Engineer: An arginine stands between two cysteines in a loop of our target, a flavin reductase from Micromonospora. That loop and nearby helices form the site for a nanobody.

The target sequence is: MSRRPRPHQPMRPAWLCRNCAAPWPCAPAQLHLATEFYGHSVALAFYLAANMQDAVHDLYSLGVHPDPRALHARFLGWLSLTRRPHRYDVR

The starting nanobody is: QVQLVESGGGLVQPGGRLRLSCAASGFTFRIYTMQWYRQSPGTERELVAAISPDGGKTDYGDSVKGRFTISRDNAKTTVYLEMNSLKPEDTATYYCSAGQVLDVYWGRGTQVTVSS

Modelled complex:
């Protein structure tokens, strides 16, 4: 008898994965999100942007000035790797 | 040089209590979230507790809520984990960690064993 693995959810305000302790979204979280949002890439981008905004608010509450390029790369930069070639290549 | 040094682990009977400490140096402690994670052999690491830089917000793993308390002393650059009503399933290596959205540091861990 086994339990399902726990979801790879963020722990705020550090935004570490509650399971693997990697910076969220960790690799398992990215895979889960890409699967969950299959065919809905705009919705996924909005979801991640909302989480990034929450991280900005957490940093501001600490008196830390975020580097927006670093935050963008962390939360949104991996999305280019989830692009599916199902449509077709542009000639 | 960042250092996180855990202490206070050991062997304890079920129902017992322990207090872990983590002495921090080499970074601006007061702007980092401090947390404890734990790991048993063959399992994934899991969150035990986290505390915001000013101490105003805490978060706990579901299995330890109500039994464990995290606290911090920014003047001593030290974070604590008070563990009450300990159970055999709390047996693990406990790691102190300091996190800010873009930075994470880890201690070497301290062993906690709960056995009758």
């Amino acid at each position: 008898m086994s339990r399902r693995p726990r979801p790879h959810q963020p722990m705020r305000p550090a935004w570490l994965c509650r399971n693997c302790a990697a910076p969220w979204p960790c690799a398992p979280a990215q895979l889960h999100l890409a699967t969950e949002f299959y065919g809905h890439s705009v919705a996924l981008a909005f979801y991640l942007a909302a989480n990034m905004q929450d991280a900005v608010h957490d940093l501001y509450s600490l008196g830390v000035h975020p580097d927006p390029r670093a935050l963008h790369a962390r939360f949104l930069g991996w999305l280019s790797l989830t692009r599916r070639p199902h449509r077709y290549d542009v000639r | 040089q960042v250092q996180l040094v855990e202490s206070g682990g050991g062997l304890v009977q079920p129902g017992g209590r322990l207090r872990l400490s983590c002495a921090a140096s080499g970074f601006t402690f007061r702007i980092y979230t401090m947390q404890w994670y734990r790991q048993s052999p063959g399992t994934e690491r899991e969150l035990v507790a986290a505390i915001s830089p000013d101490g105003g917000k805490t978060d706990y793993g579901d299995s330890v809520k109500g039994r464990f308390t995290i606290s911090r002393d920014n003047a001593k650059t030290t974070v604590y984990l008070e563990m009450n009503s300990l159970k055999p399933e709390d047996t693990a290596t406990y790691y102190c960690s300091a996190g800010q959205v873009l930075d994470v540091y880890w201690g070497r861990g301290t062993q906690v064993t709960v056995s009758s």

How should I read the results?

Analyst: Every structure and binding effect here is a computational prediction, not a measurement. Numbering runs sequentially along each chain, without an antibody scheme. The arginine is target Arg18, and all mutations are in the nanobody.

Engineer: The first trial changes Ser52 to Lys in CDR2 and Gly99 to Arg in CDR3. What happens?

Analyst: Predicted binding is much weaker, so the starting design stays. Ser52 only brushes target Pro13, and Gly99 target Ala14. With both replaced, no reliable pose emerges. Long, charged side chains may not fit against this loop, but either could be responsible.

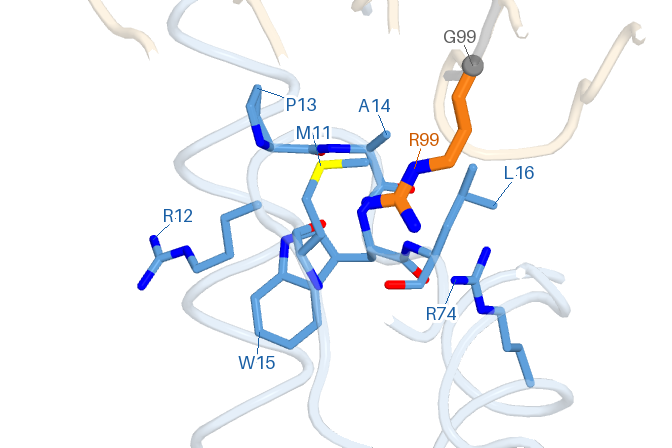
Gly99 to Arg, overlaid on the earlier pose near target Pro13, Ala14 and Leu16, with the old side chain gray, the new one orange and target residues blue. Here and below, any dashes link polar atoms that lie close in one sampled model; the text counts only contacts that most of the models share.

Engineer: What about Thr33 to Ser, in CDR1?

Analyst: It is predicted to strengthen binding, giving a new best design so far. Threonine rests against target Pro13 and Ala14, while serine only grazes them. Losing the methyl group may let the neighbors settle: nanobody Pro53 reaches Pro13, Val101 forms a backbone hydrogen bond with Ala14, and Tyr37 bonds to the Arg18 backbone. Some other contacts with target Met11 and Arg18 are lost.

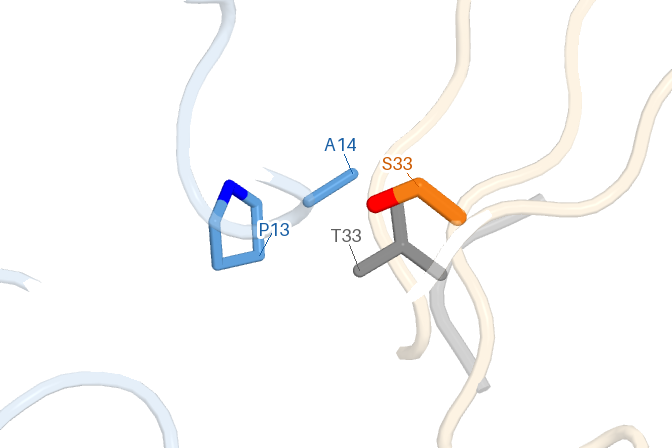
Thr33 to Ser, beside target Pro13 and Ala14.

Engineer: With Ser33 in place, how does Val101 to Ala in CDR3 fare?

Analyst: Predicted affinity falls sharply. Alanine keeps a hydrogen bond with target Arg74, but loses valine's packing on Trp15 and Leu59 and its backbone bond with Ala14. In this setting, the larger side chain seems to hold CDR3 in place. Val101 stays.

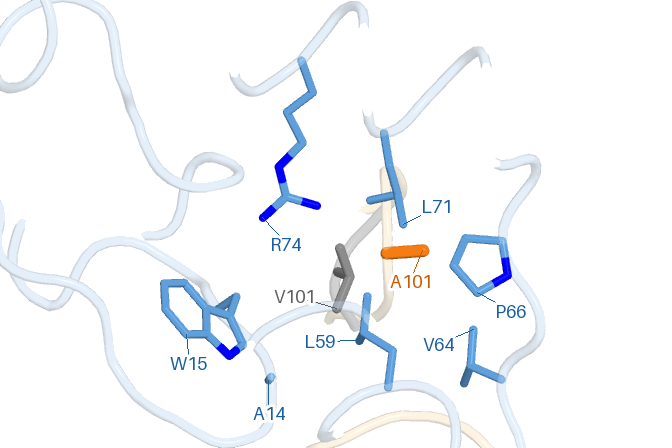
Val101 to Ala, with target Ala14, Trp15, Leu59 and Arg74.

Engineer: And Gly99 to Leu?

Analyst: That is predicted to be severely damaging, and it is dropped. Glycine lies lightly against target Ala14 and Leu16, whereas the leucine variant has no dependable pose. The likely problem is too little room, even with nonpolar neighbors.

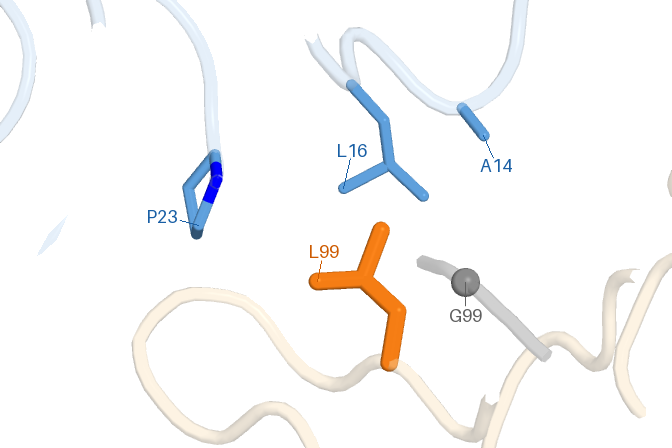
Gly99 to Leu, near target Ala14, Leu16 and Pro23.

Engineer: The next trial combines Gln100 to Asn with Val101 to Ala, both in CDR3. What is the outcome?

Analyst: Predicted binding is stronger, and both mutations enter the best design so far. Asn100 keeps glutamine's contact with target Leu59 and takes over the backbone bond to Ala14 from position 101. Ala101 now lies against target Trp15 and Leu59, still bonding with Arg74, and nanobody Ile31 reaches target Leu62. Since Ala101 alone fares badly, Asn100 makes the difference here, perhaps by reshaping CDR3. Whether it would help beside valine is untested.

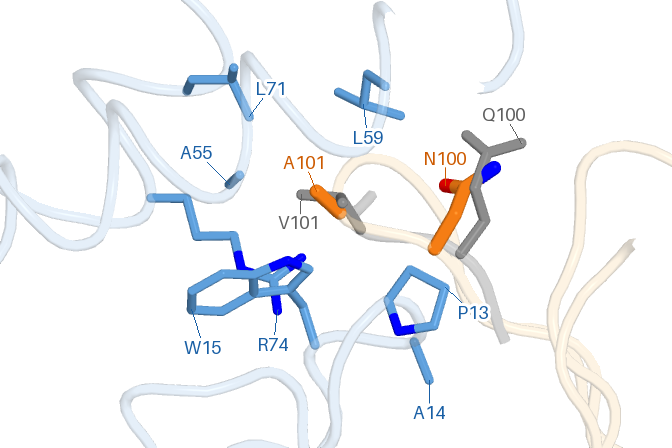
Gln100 to Asn and Val101 to Ala, with target Ala14, Trp15, Leu59 and Arg74.

Engineer: From there, what does Asn100 to Leu do?

Analyst: It is predicted to diminish binding, so Asn100 remains. Leucine still touches target Leu59, but the Ala14 backbone bond moves to Ala101, and nanobody Ile31 loses target Leu62 and Val64. Asparagine may support a loop shape that leucine does not.

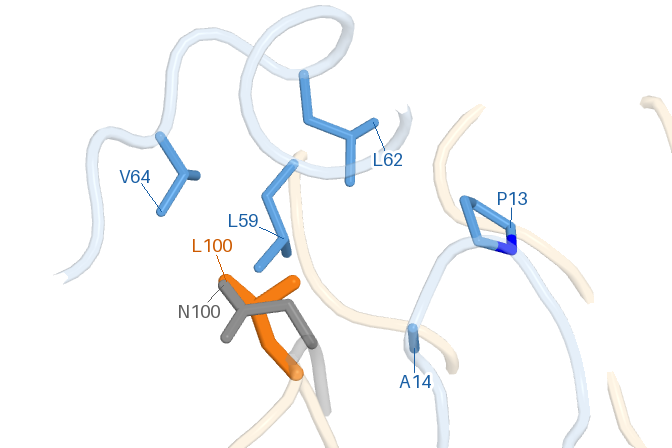
Asn100 to Leu, near target Ala14, Leu59, Leu62 and Val64.

Engineer: How about Ser33 to Asp, together with Asp59 to Glu in CDR2?

Analyst: The pair is predicted to weaken binding greatly, and neither is kept. Asp33 adds contact with target Pro13 and a hydrogen bond to the Ala14 backbone, and Glu59 preserves the salt bridge to Arg18. However, nanobody Tyr37, Leu47 and Tyr60 each lose an interaction with that arginine. The longer glutamate may displace it, or Asp33 may pay for burying a charge; this trial cannot separate the two.

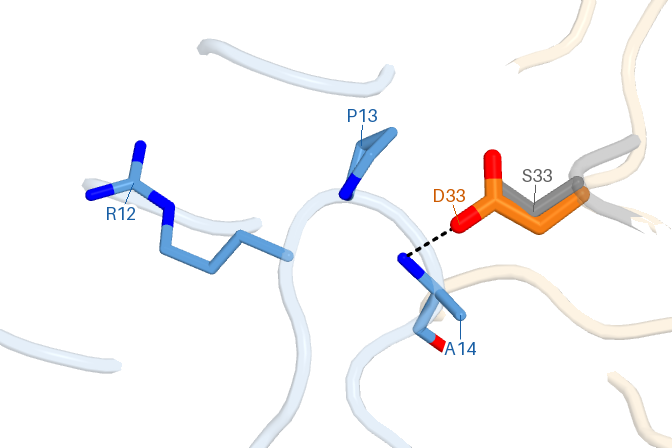
Ser33 to Asp, beside target Arg12, Pro13 and Ala14.

Engineer: What comes of Pro53 to Gly in CDR2 with Val104 to Leu in CDR3?

Analyst: Predicted affinity falls, leaving the best design so far unchanged. Leu104 retains target Leu16 and also reaches Pro23, but Gly53 gives up proline's packing on target Pro13 and Leu62. Losing that rigid, nonpolar ring plausibly outweighs the gain, though neither mutation is tried alone.

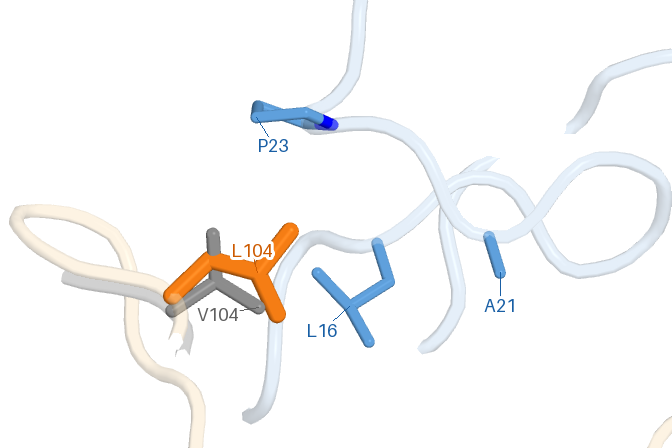
Val104 to Leu, with target Leu16, Ala21 and Pro23.

Engineer: And Ala101 to Trp?

Analyst: Predicted binding is far weaker, so Ala101 stays. Tryptophan keeps target Leu59 and spreads over Pro66, Ala70, Leu71, Arg74 and Phe75, but no longer rests on Trp15. The pose shifts, with nanobody Ile31 losing target Leu62 and Val64, and Pro53 losing Pro13. The big ring apparently finds room at the expense of the wider fit.

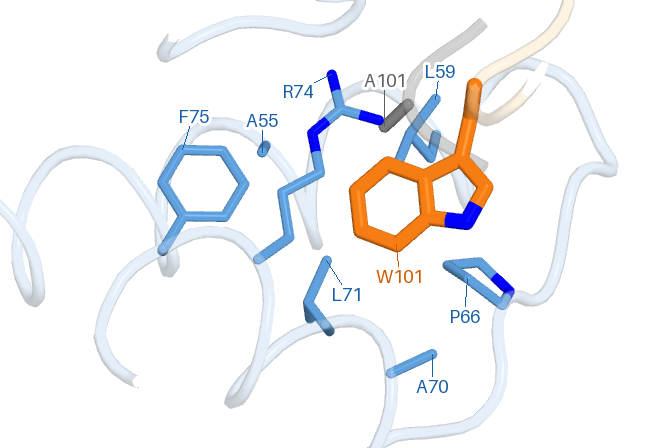
Ala101 to Trp, among target Leu59, Pro66, Leu71, Arg74 and Phe75.

Engineer: What does Asn100 to Arg give?

Analyst: A steep fall in predicted affinity, and the mutation is discarded. Asparagine sits against target Leu59 with its backbone bonded to Ala14; with arginine, the complex cannot be placed with confidence. A long, charged side chain probably suits these nonpolar surroundings poorly.

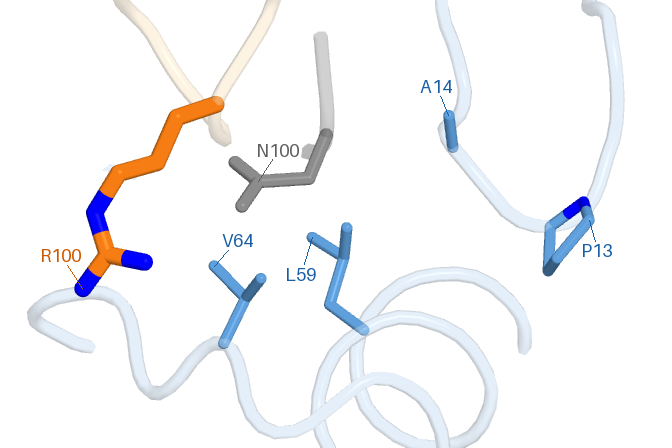
Asn100 to Arg, near target Pro13, Ala14, Leu59 and Val64.

Engineer: How does Pro53 to Ile fare?

Analyst: It is predicted to be very damaging, so proline remains. Isoleucine keeps target Leu62 but loses Pro13. That modest change hardly explains so large an effect, and proline's constraint on the CDR2 backbone may also matter.

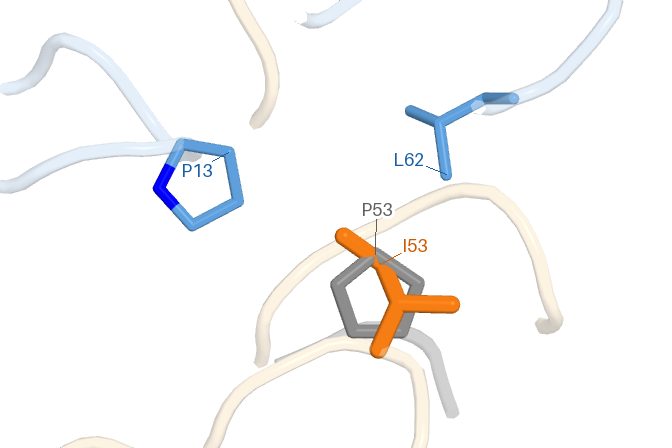
Pro53 to Ile, with target Pro13 and Leu62.

Engineer: What about Gly99 to Val?

Analyst: This mutation is predicted to diminish binding sharply and is set aside. Glycine's faint contact with target Ala14 gives way to an uncertain pose. Valine branches right beside the backbone, where space seems scarce.

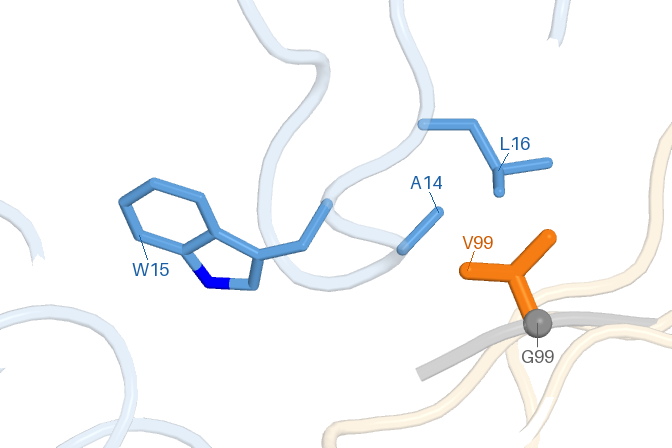
Gly99 to Val, overlaid on the earlier pose near target Ala14, Trp15 and Leu16.

Engineer: Another trial pairs Ser33 to Glu with Leu102 to Arg in CDR3. What is the result?

Analyst: Predicted binding is much weaker, and neither carries forward. Glu33 touches target Pro13 as well as Ala14. Arg102 keeps target Leu59 but trades Pro66 for Val64 and a hydrogen bond to the His65 backbone, while nanobody Ile31 loses target Leu62. Both mutations put charge against largely nonpolar surfaces, so either may be costly.

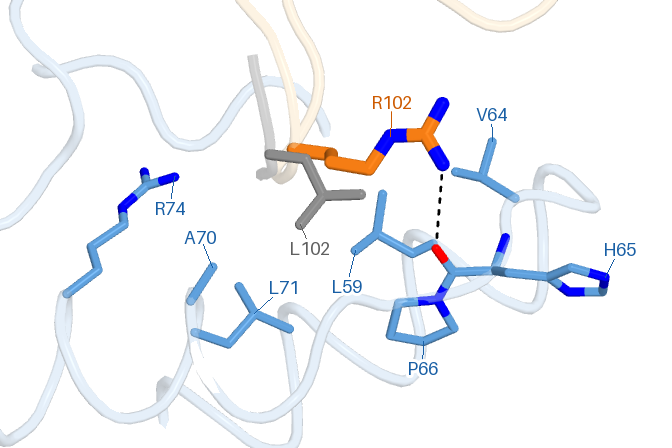
Leu102 to Arg, near target Leu59, Val64, His65 and Pro66.

Engineer: And Arg30 to Gly with Ser33 to Gly, both in CDR1?

Analyst: Together they are predicted to weaken binding, so both are left behind. Position 30 only skims target Leu62 either way. Gly33 loses serine's packing on target Ala14 and just grazes Pro13, and nanobody Tyr37 loses its bond to the Arg18 backbone, although contacts with target Met11 return. The glycines may leave CDR1 too flexible.

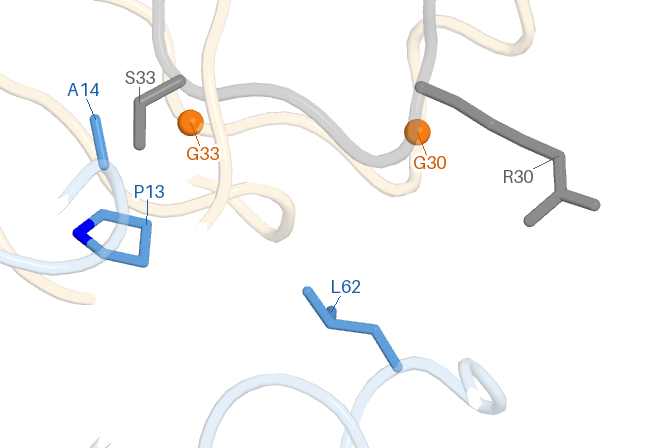
Arg30 to Gly and Ser33 to Gly, with target Pro13, Ala14 and Leu62.

Engineer: What happens with Asp59 to Thr and Leu102 to Phe?

Analyst: Predicted affinity falls a long way, and the best design so far stands. Asp59 pairs with target Arg18, and Leu102 nestles against target Leu59 and Pro66, but the variant has no trustworthy pose. Threonine cannot form that salt bridge, and phenylalanine may be too bulky. Their shares are unknown.

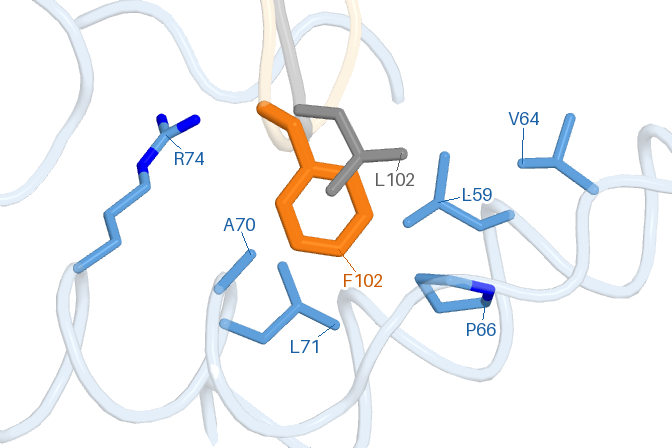
Leu102 to Phe, overlaid on the earlier pose near target Leu59, Pro66 and Leu71.

Engineer: How about Ser97 to Leu with Gly99 to Ser, both in CDR3?

Analyst: The combination is predicted to boost binding and becomes the best design so far. Where Ser97 only brushes target Leu16, leucine packs against it, as do nanobody Gln35 and Tyr37 now. Ser99 turns glycine's light touch into a hydrogen bond with the target's Ala14 backbone. Nonpolar cover suits the leucine, and a small hydroxyl suits the exposed backbone, but neither mutation can be credited separately.

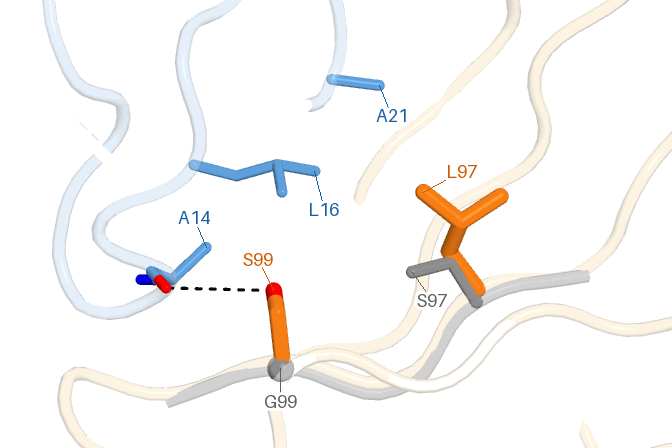
Ser97 to Leu and Gly99 to Ser, with target Ala14, Leu16 and Ala21.

Engineer: On that design, what do Gln35 to Ile in CDR1 and Asn100 to Val do?

Analyst: They are predicted to be highly damaging and are not retained. Gln35 rests on target Leu16, and Asn100 engages target Ala14 and Leu59; after the mutations, no convincing pose remains. Both new side chains branch near the backbone and may crowd the interface, though the cause is unresolved.

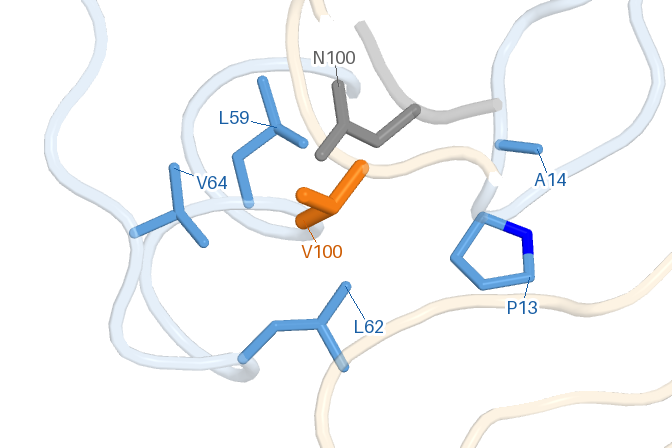
Asn100 to Val, near target Pro13, Ala14 and Leu59.

Engineer: And Ser99 to Ile?

Analyst: Predicted binding is far weaker, so Ser99 stays. Isoleucine lacks a hydroxyl to bond with the target's Ala14 backbone, and the pose becomes unreliable. Glycine also lacks one yet gives a pose, so bulk is the likelier problem, as with leucine and valine here.

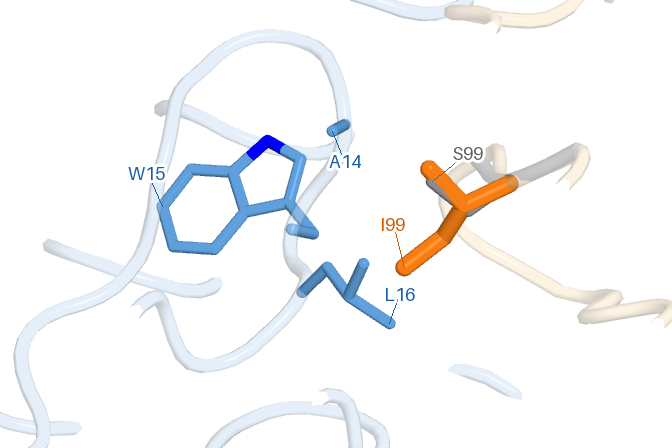
Ser99 to Ile, overlaid on the earlier pose near target Ala14, Trp15 and Leu16.

Engineer: Which design is best overall?

Analyst: The one carrying Thr33 to Ser, Ser97 to Leu, Gly99 to Ser, Gln100 to Asn and Val101 to Ala. Its predicted binding is much stronger than the starting nanobody's, and its modelled interface is confident.

Its sequence is: QVQLVESGGGLVQPGGRLRLSCAASGFTFRIYSMQWYRQSPGTERELVAAISPDGGKTDYGDSVKGRFTISRDNAKTTVYLEMNSLKPEDTATYYCLASNALDVYWGRGTQVTVSS

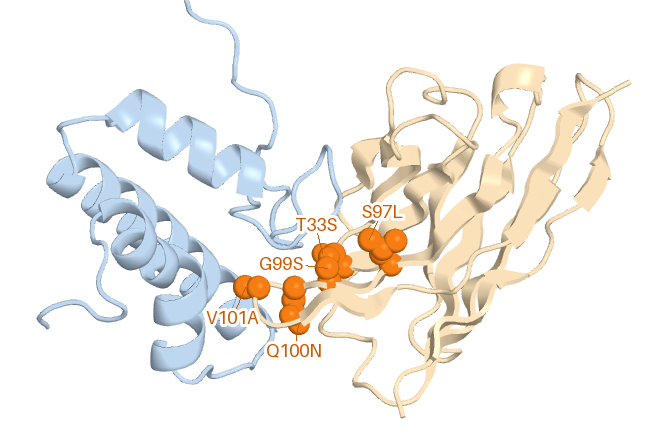
The whole final complex, with the target pale blue, the nanobody pale orange and side chains that differ from the start as orange spheres.

Engineer: So what does this target want from a binder?

Analyst: The predictions favor small polar residues around target Ala14, whose backbone bonds with nanobody Ser33, Ser99 and Asn100. Around these they favor nonpolar packing: Leu97 and Val104 on target Leu16, Pro53 on target Pro13 and Leu62, and Ile31 on target Leu62 and Val64. Ala101, when paired with Asn100, fits against target Trp15 and Leu59, with Leu102 alongside. Target Arg18 is held by the negative charge of nanobody Asp59, supported by Tyr37, Leu47 and Tyr60.

The predictions argue against bulky or branched side chains at nanobody position 99, leucine or arginine at 100, tryptophan at 101, and replacing Pro53. Charges at 33 or 102 and changes to Asp59 also look unfavorable, though they appear only in paired mutations. Extra contact at one position is not expected to help when it disturbs the fit elsewhere.